# Side-chain requirements of a minibinder against an SCP2 domain

Target, an SCP2 domain-containing protein from Chloroflexota: MKFEYYSREWCEEAQKRLNGDPDHLVAARNLIGTFCFRLYDCPDGTDRIAYWKFDKGKCLNVSWEARPAPWKEIRELPFDKEATIGRTSAPFDMFLALNKGEIGILELLRDPKYKIEGSKVEAMKQMKGLNSWNRVCMGIPIEE

Starting design, a 79-residue minibinder: PTEGQRRRVEAVRAAKKRIPQAGANELLAIINAVDRDESLSPEERERYAAILERMVDALFAEQNEIIRLVQKIIDEILQ

This is the structural model for those sequences.
Amino acid sequence: MKFEYYSREWCEEAQKRLNGDPDHLVAARNLIGTFCFRLYDCPDGTDRIAYWKFDKGKCLNVSWEARPAPWKEIRELPFDKEATIGRTSAPFDMFLALNKGEIGILELLRDPKYKIEGSKVEAMKQMKGLNSWNRVCMGIPIEE
Amino acid sequence: PTEGQRRRVEAVRAAKKRIPQAGANELLAIINAVDRDESLSPEERERYAAILERMVDALFAEQNEIIRLVQKIIDEILQ
């Protein structure tokens, strides 16, 4: 079965695979907190926002919403450092490049084309868990 | 492009891909050393955290400039 990248169904499949992958749960045991992703100008004409809540690598919840682009409310949503460790914002194609392995997490943290809000120091401390999260997602068959 | 130009560009692109990792291990070692220092007060930890964020930003800014200059070299080779 193939998923549309960053559809609701893709996010739910990712959560299931993360929670069922013992190597991920070991690698990501320091991954704690909520991360936010905003994907702009998706192929279906939407902007998307997702919140991923982790407790020691286990994804407790993933929320997902989409609205026709430009979805002004989420593009202008202030960063809430009390609710999330970090927020990454970029066009859909740049997230797809990450999922295809064309760039890695460390390159994403440095690249000014990705808007990163939150602590990069904390992200570097959690690099093993973030890389593991990306590895699991890269294994989900997607359309494209 | 000539075969020689293509080979040179491929070599430069391969090196360019390694730049993101340069310095990251050393910077992470400093981050961990500060994190593990039990003698630090809460105020010291907050100050050092701010300095560490500035260090990460500085490393990334330098790497971004180097990457930009490497791309200029590739463009010159292919001109």
């Amino acid at each position: 079965m193939k998923f549309e990248y960053y559809s609701r169904e893709w996010c739910e499949e990712a959560q299931k695979r993360l929670n069922g992958d013992p190597d991920h749960l070991v690698a990501a045991r320091n991954l704690i907190g909520t991360f936010c992703f905003r994907l702009y100008d998706c192929p279906d004409g939407t902007d998307r926002i997702a919140y991923w809540k982790f407790d020691k690598g286990k994804c407790l919840n993933v929320s997902w919403e989409a609205r026709p682009a430009p979805w002004k409310e989420i593009r202008e949503l202030p960063f809430d450092k009390e609710a999330t460790i970090g927020r990454t914002s970029a066009p859909f194609d740049m997230f797809l490049a990450l999922n295809k392995g064309e760039i890695g997490i460390l390159e994403l943290l440095r690249d000014p084309k990705y808007k990163i809000e939150g602590s990069k120091v904390e992200a570097m401390k959690q690099m093993k868990g973030l890389n593991s999260w990306n590895r699991v997602c890269m294994g989900i068959p997607i359309e494209e | 492009p000539t075969e020689g130009q293509r080979r040179r560009v491929e070599a430069v692109r391969a090196a360019k891909k390694r730049i993101p990792q340069a310095g990251a291990n050393e910077l992470l070692a400093i981050i961990n050393a500060v994190d593990r220092d039990e003698s630090l007060s809460p105020e010291e930890r907050e100050r050092y955290a701010a300095i560490l964020e500035r260090m990460v930003d500085a490393l990334f800014a330098e790497q971004n400039e180097i990457i930009r200059l490497v791309q200029k070299i590739i463009d010159e080779i292919l001109q």

The site comprised the target's helical residues Leu106, Glu107, Leu109, Arg110, Lys120, Val121, Met124, Lys125 and Met127, together with Ser119 in a loop. It thus combined hydrophobic surface with several positive charges, and the binder met it with two helices. All residue numbers above 100 refer to the target.

All structures and binding changes described here were computed from predicted interfaces, and none was measured. Each variant was compared with the template, the best design up to that point.

## The polar contacts at Ser119, Lys125 and Arg110

After D35M+E53L, the binder showed a large loss in predicted affinity relative to the starting design. On the binder's first helix, Asp35 had formed a salt bridge with target Lys125. On the second, Glu53 had hydrogen-bonded to Ser119 and the backbone of Lys120 and Val121. The variant could not be placed reliably, plausibly because hydrophobic side chains cannot replace these polar bonds.

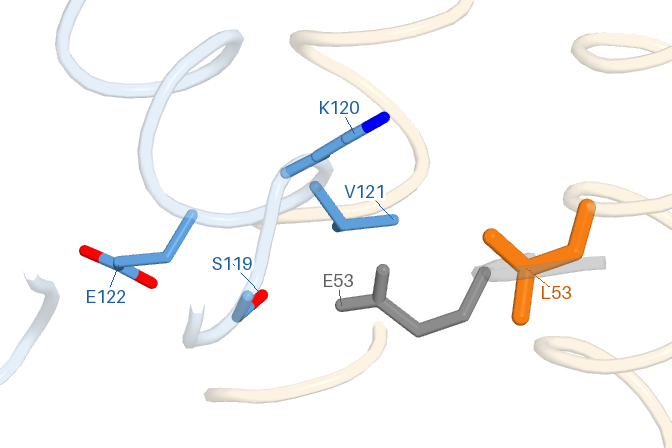
E53L laid onto the earlier design's pose near Ser119, Lys120, Val121 and Glu122, with the old side chain gray, the new one orange and target residues blue. Here and below, any dashes link polar atoms that lie close in one sampled model; the description keeps to bonds found in a majority of the models.

With Q63L in place, the target was predicted to be engaged far worse than by the template. Gln63, on the binder's second helix, had rested against target Arg110. With leucine the binding position became uncertain, leaving no contacts to explain the loss.

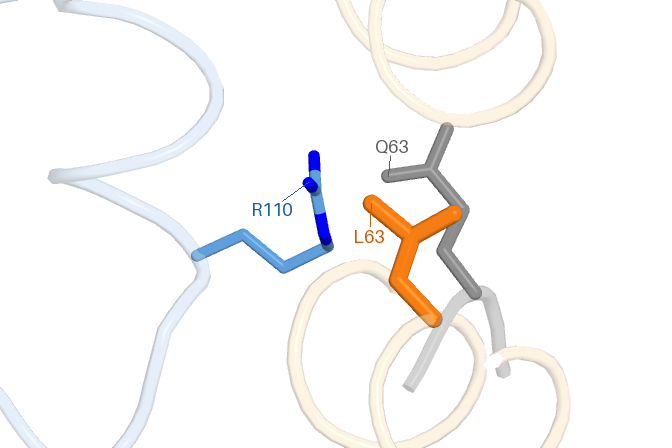
Q63L laid onto the earlier design's pose beside target Arg110.

In the Q63L+I67D variant, predicted recognition of the target was greatly improved, and this design became the template. Binder Ile67, one turn beyond position 63, had only grazed Arg110, whereas Asp67 formed a salt bridge with it. Leu63 lay against the same arginine, and binder Val56 and Phe60 gained contacts with Val121 and Met124, respectively. Since Q63L alone had fared badly, the aspartate made the difference, probably by securing the arginine.

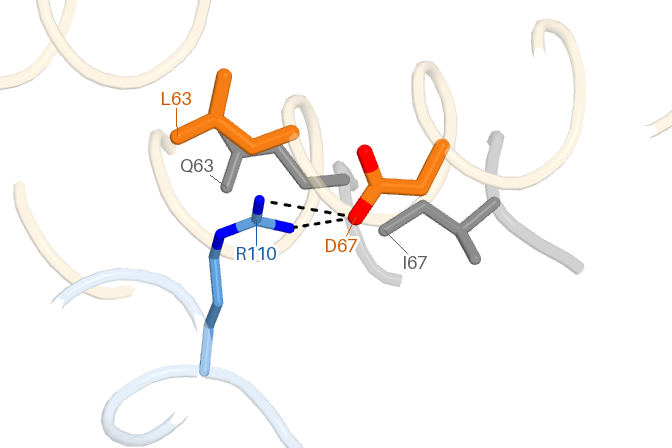
Q63L+I67D beside target Arg110.

With N64E, modeled binding weakened sharply. Asn64, between the two newly edited binder positions, had packed against Arg110 and hydrogen-bonded to both its side chain and its backbone. Glutamate, despite its complementary charge, hardly reached the arginine, suggesting that the longer side chain fitted poorly.

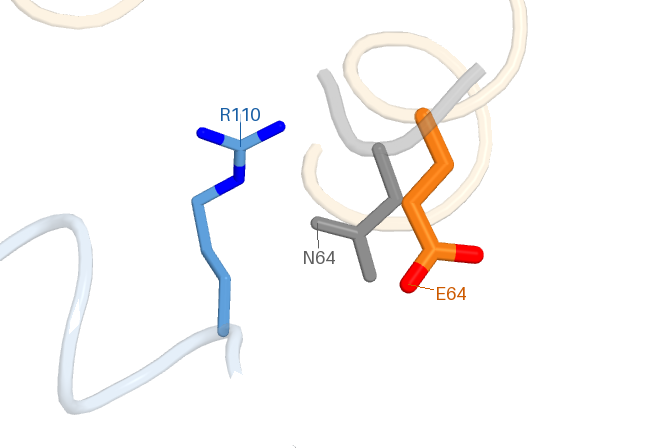
N64E beside target Arg110.

The modeled complex suggested that A58V+N64D loosened binding relative to the template. Binder position 58 had no persistent target contact with either side chain. Asp64 exchanged the asparagine's hydrogen bonds and packing for a salt bridge to Arg110, and the backbone of Leu63 gained a hydrogen bond to that residue. Charge pairing apparently did not compensate, although the valine may have contributed to the loss.

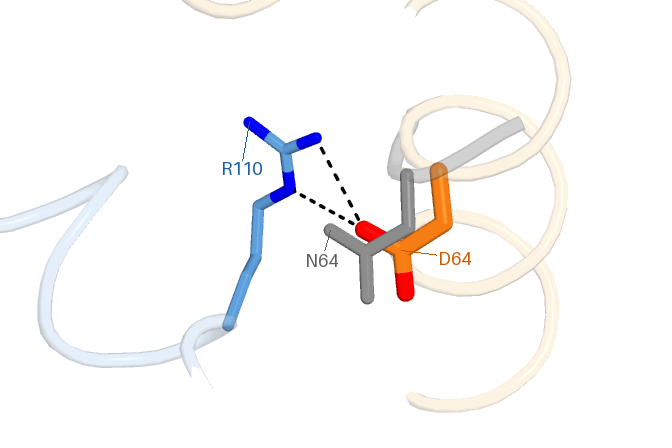
N64D beside target Arg110.

E53S+N64E was predicted to destabilize the complex greatly. Serine, much shorter than binder Glu53, lost the bonds to Ser119 and the adjoining backbone and only brushed Val121. Glu64 did form a salt bridge with Arg110 this time. As N64E had already been costly alone, the serine's share could not be established.

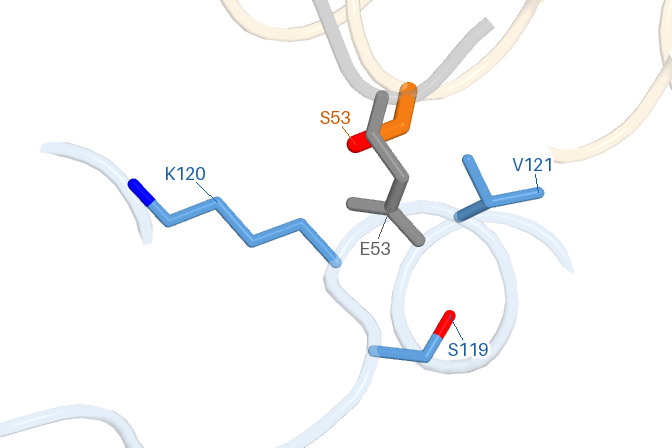
E53S near target Ser119, Lys120 and Val121.

## The first helix and the margins of the site

After P20N, the binder showed a gain in predicted affinity, and the edit was carried into the template. Pro20, in the first helix, had made only marginal contact with target Leu106 and Arg110, while asparagine hydrogen-bonded to Arg110. The gain could have come from that bond or from removing proline, which cannot donate a helical backbone hydrogen bond.

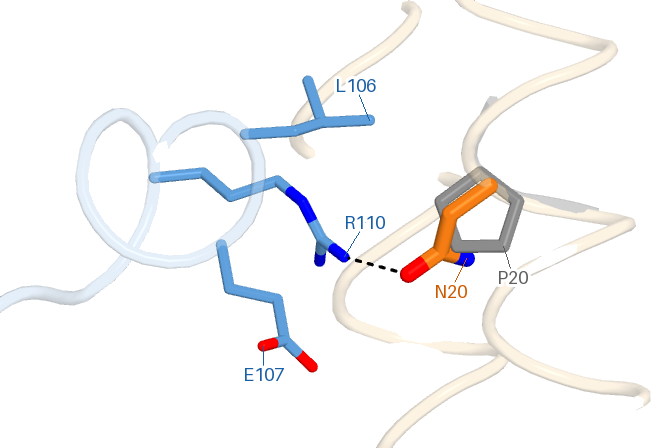
P20N near target Leu106, Glu107 and Arg110.

With A49G in place, the target was engaged about as well as by the template in the model, and the edit was not kept. Neither residue at this position on the binder's second helix made lasting contact with the target, so the methyl group probably mattered little.

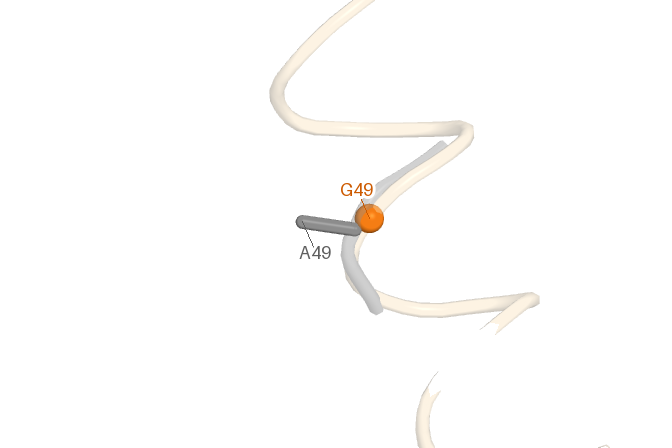
A49G, with no target residue close enough to be drawn.

In the L28F+N64T variant, predicted recognition was far poorer than in the template. Binder Phe28 packed against Lys125 as leucine had. Thr64 kept a hydrogen bond to Arg110 but lost the backbone bond and the packing. Elsewhere, binder Ile31 gained contact with Met124 and Leu63 with Leu106, while Glu53 lost its packing on Ser119 and both bonds to the target backbone. Either edit might have shifted the binder's seating.

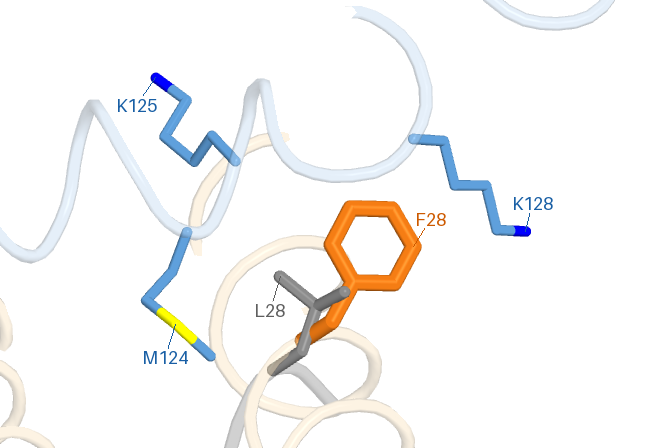
L28F near target Met124, Lys125 and Lys128.

With I31L+D67N, computed binding weakened greatly. Binder Ile31 had lain against Val121 and Lys125, and Asp67 had paired with Arg110 despite the like charge of nearby Glu107. No dependable pose emerged. Neutralizing the aspartate was a plausible cause, but leucine's different branching might also have disturbed the packing.

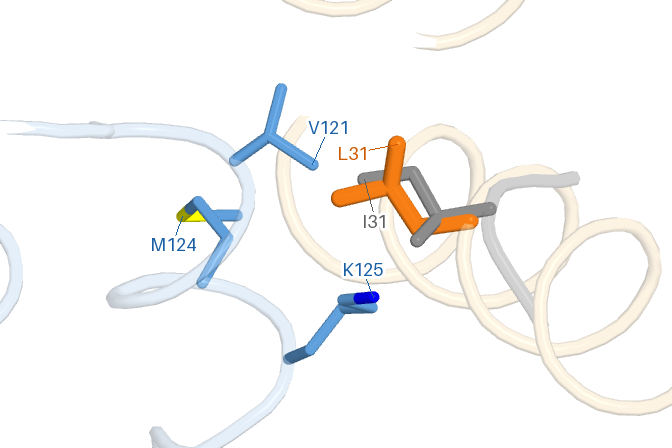
I31L near target Val121, Met124 and Lys125.

The modeled complex suggested that N20L+D57E left binding essentially unchanged, and the template was retained. Binder Leu20 lost the hydrogen bond to Arg110, only skimming it and Leu106. On the second helix, Glu57 failed to keep the aspartate's salt bridge with Lys120. Neither bond therefore seemed essential, and the earlier gain at position 20 may have owed more to the removal of proline.

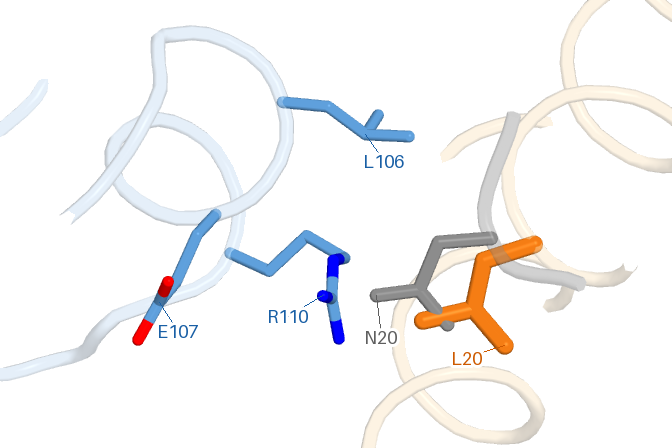
N20L near target Leu106, Glu107 and Arg110.

Q21E was predicted to leave the stability of the complex about the same and was not adopted. Both side chains at this first-helix binder position made only glancing contact with Leu106, and the added charge found no partner.

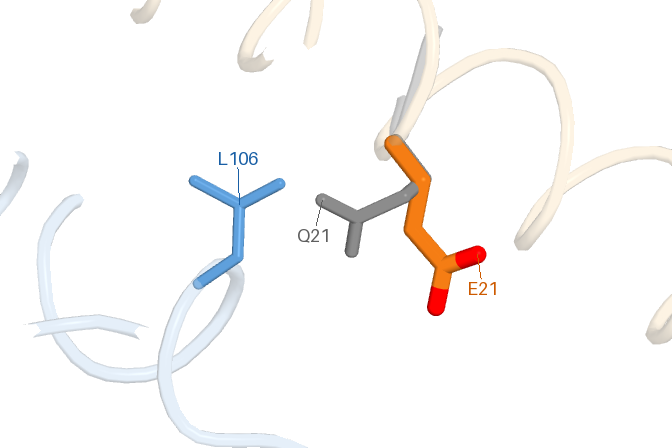
Q21E beside target Leu106.

## The hydrophobic center and its flanking lysines

After V56M+F60W, the binder showed a large loss in predicted affinity. Met56 kept the valine's contacts with target Lys120, Val121 and Met124. Binder Phe60 had spanned Leu106, Leu109, Arg110, Lys120 and Met124, but tryptophan lost Leu109 and Lys120. Binder Leu28 also moved from Lys125 to Met124, and Asn64 stopped packing against Arg110. Together, the larger side chains seem to have been too bulky for the center of the interface.

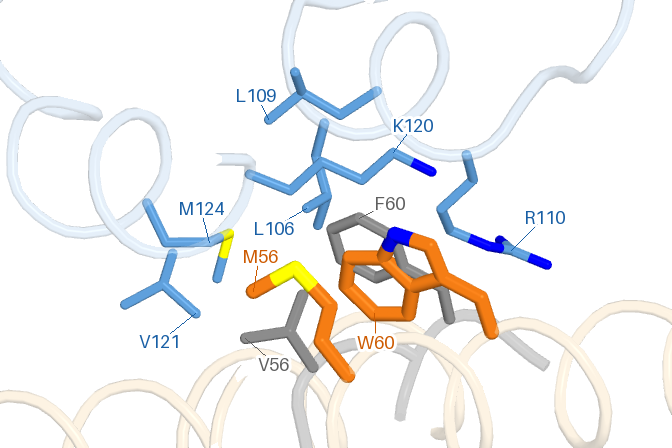
V56M+F60W against target Leu106, Leu109, Arg110, Lys120, Val121 and Met124.

With L52H+D57N in place, the target was predicted to be engaged worse than by the template. His52, on the binder's second helix, made fuller contact with Val121 than leucine had. Asn57 lost the salt bridge to Lys120, and Glu53 lost its bond to that residue's backbone. Because the bridge had seemed dispensable in N20L+D57E, the loss of negative charge or the disturbance of Glu53 offered a likelier explanation.

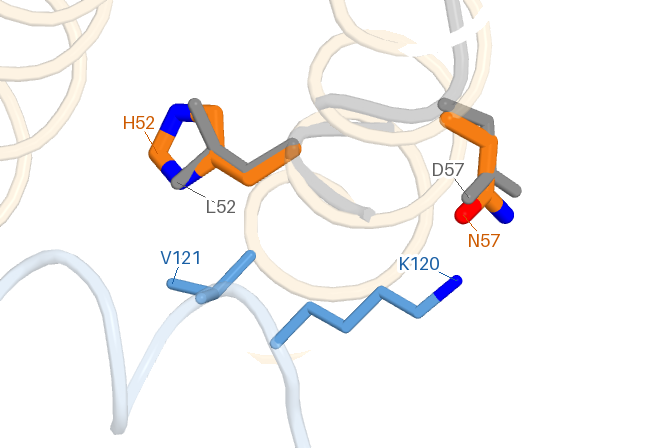
L52H+D57N near target Lys120 and Val121.

In the D35L+D67G variant, predicted recognition was much poorer than in the template. The edits removed the binder's salt bridges to Lys125 and Arg110, at opposite ends of the site, and the model settled on no reliable arrangement. Losing both anchors probably accounted for this, though glycine could also have weakened the second helix.

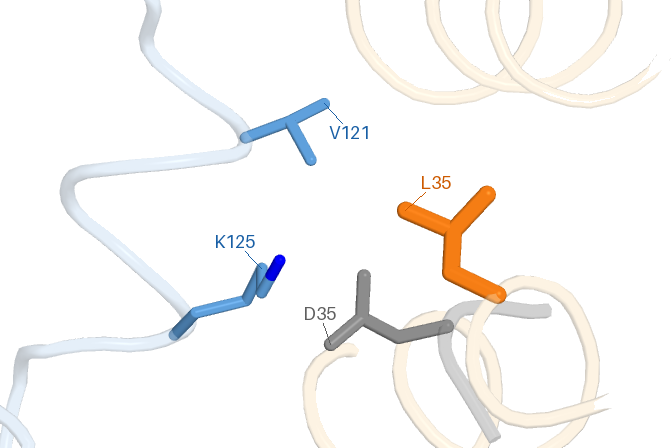
D35L near target Val121 and Lys125.

With D35Q+L52W, modeled binding weakened markedly. Neutral Gln35 lost the salt bridge to Lys125 and made no stable target contact, while Trp52 met Val121 as lightly as leucine had. Binder Ile31 came away from Val121 and Lys125, although Leu28 gained contact with Met124. Asp35 may have held the first helix against the target, but an effect of the bulky tryptophan could not be excluded.

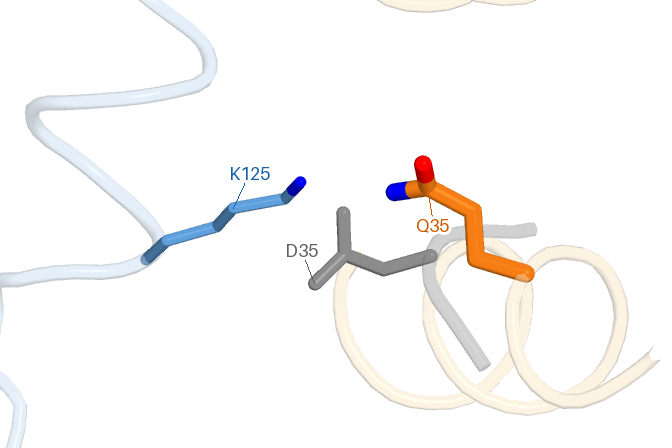
D35Q beside target Lys125.

## The periphery of the interface

The modeled complex suggested that G23K+E76G tightened binding, and both edits entered the template. Neither binder position, one in each helix, contacted the target consistently before or after. Elsewhere, binder Glu53 gained packing against Lys120 and Leu63 against Leu106, while Asn64 lost its bond to the Arg110 backbone. Replacing Gly23 may have steadied the first helix, but the contacts did not clearly explain the gain or attribute it to either edit.

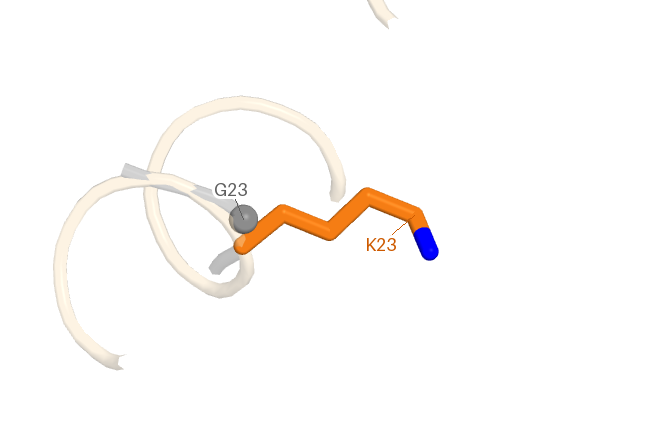
G23K, with no target residue close enough to be drawn.

K16M+A49G was predicted to leave the complex about as stable as before, and the template stood. Met16, on the binder's first helix, lost the lysine's salt bridge with target Glu107. Gly49 gave up a faint contact with Val121, and binder Glu53 no longer packed against Lys120. These interactions appeared to contribute little.

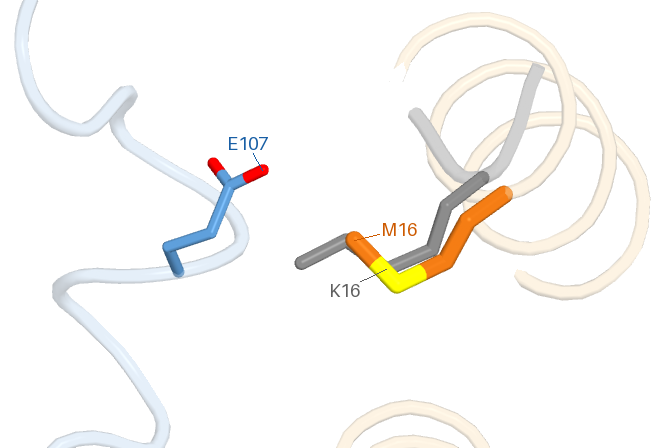
K16M near target Glu107.

## The interface as a whole

The best design carried P20N+G23K+Q63L+I67D+E76G. Its interface was modeled with confidence, and it was predicted to bind far better than the starting design.

Final design: PTEGQRRRVEAVRAAKKRINQAKANELLAIINAVDRDESLSPEERERYAAILERMVDALFAELNEIDRLVQKIIDGILQ

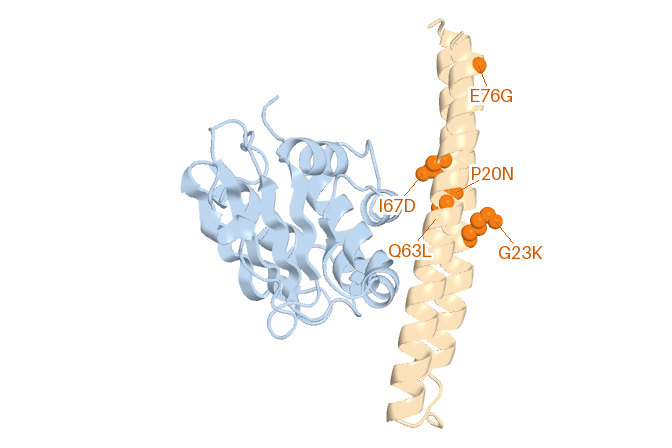
The final complex, with the target pale blue, the binder pale orange and side chains that differ from the start as orange spheres.

The predictions favored a hydrophobic center bounded by acidic anchors. At the center, binder Val56 and Phe60 together covered target Leu109, Arg110, Lys120, Val121 and Met124, supported by Ala24, Leu28, Ile31 and Leu63. Around it, the preferred side chains were aspartate at 67 for Arg110, aspartate at 35 for Lys125, and glutamate at 53 for Ser119 and the adjoining backbone. Position 64 favored the short, neutral amide of asparagine against Arg110, and position 20 did better without proline.

The computed outcomes argued against neutralizing the acidic anchors, enlarging positions 56 and 60 together, replacing Asn64 even with an acid, or introducing Leu63 without Asp67. Much of this evidence came from paired edits, so individual contributions remained uncertain. Binder positions 16, 21 and 49 tolerated the edits tried, and the salt bridges from Lys16 and Asp57 seemed secondary, although the predictions still favored an acid at 57.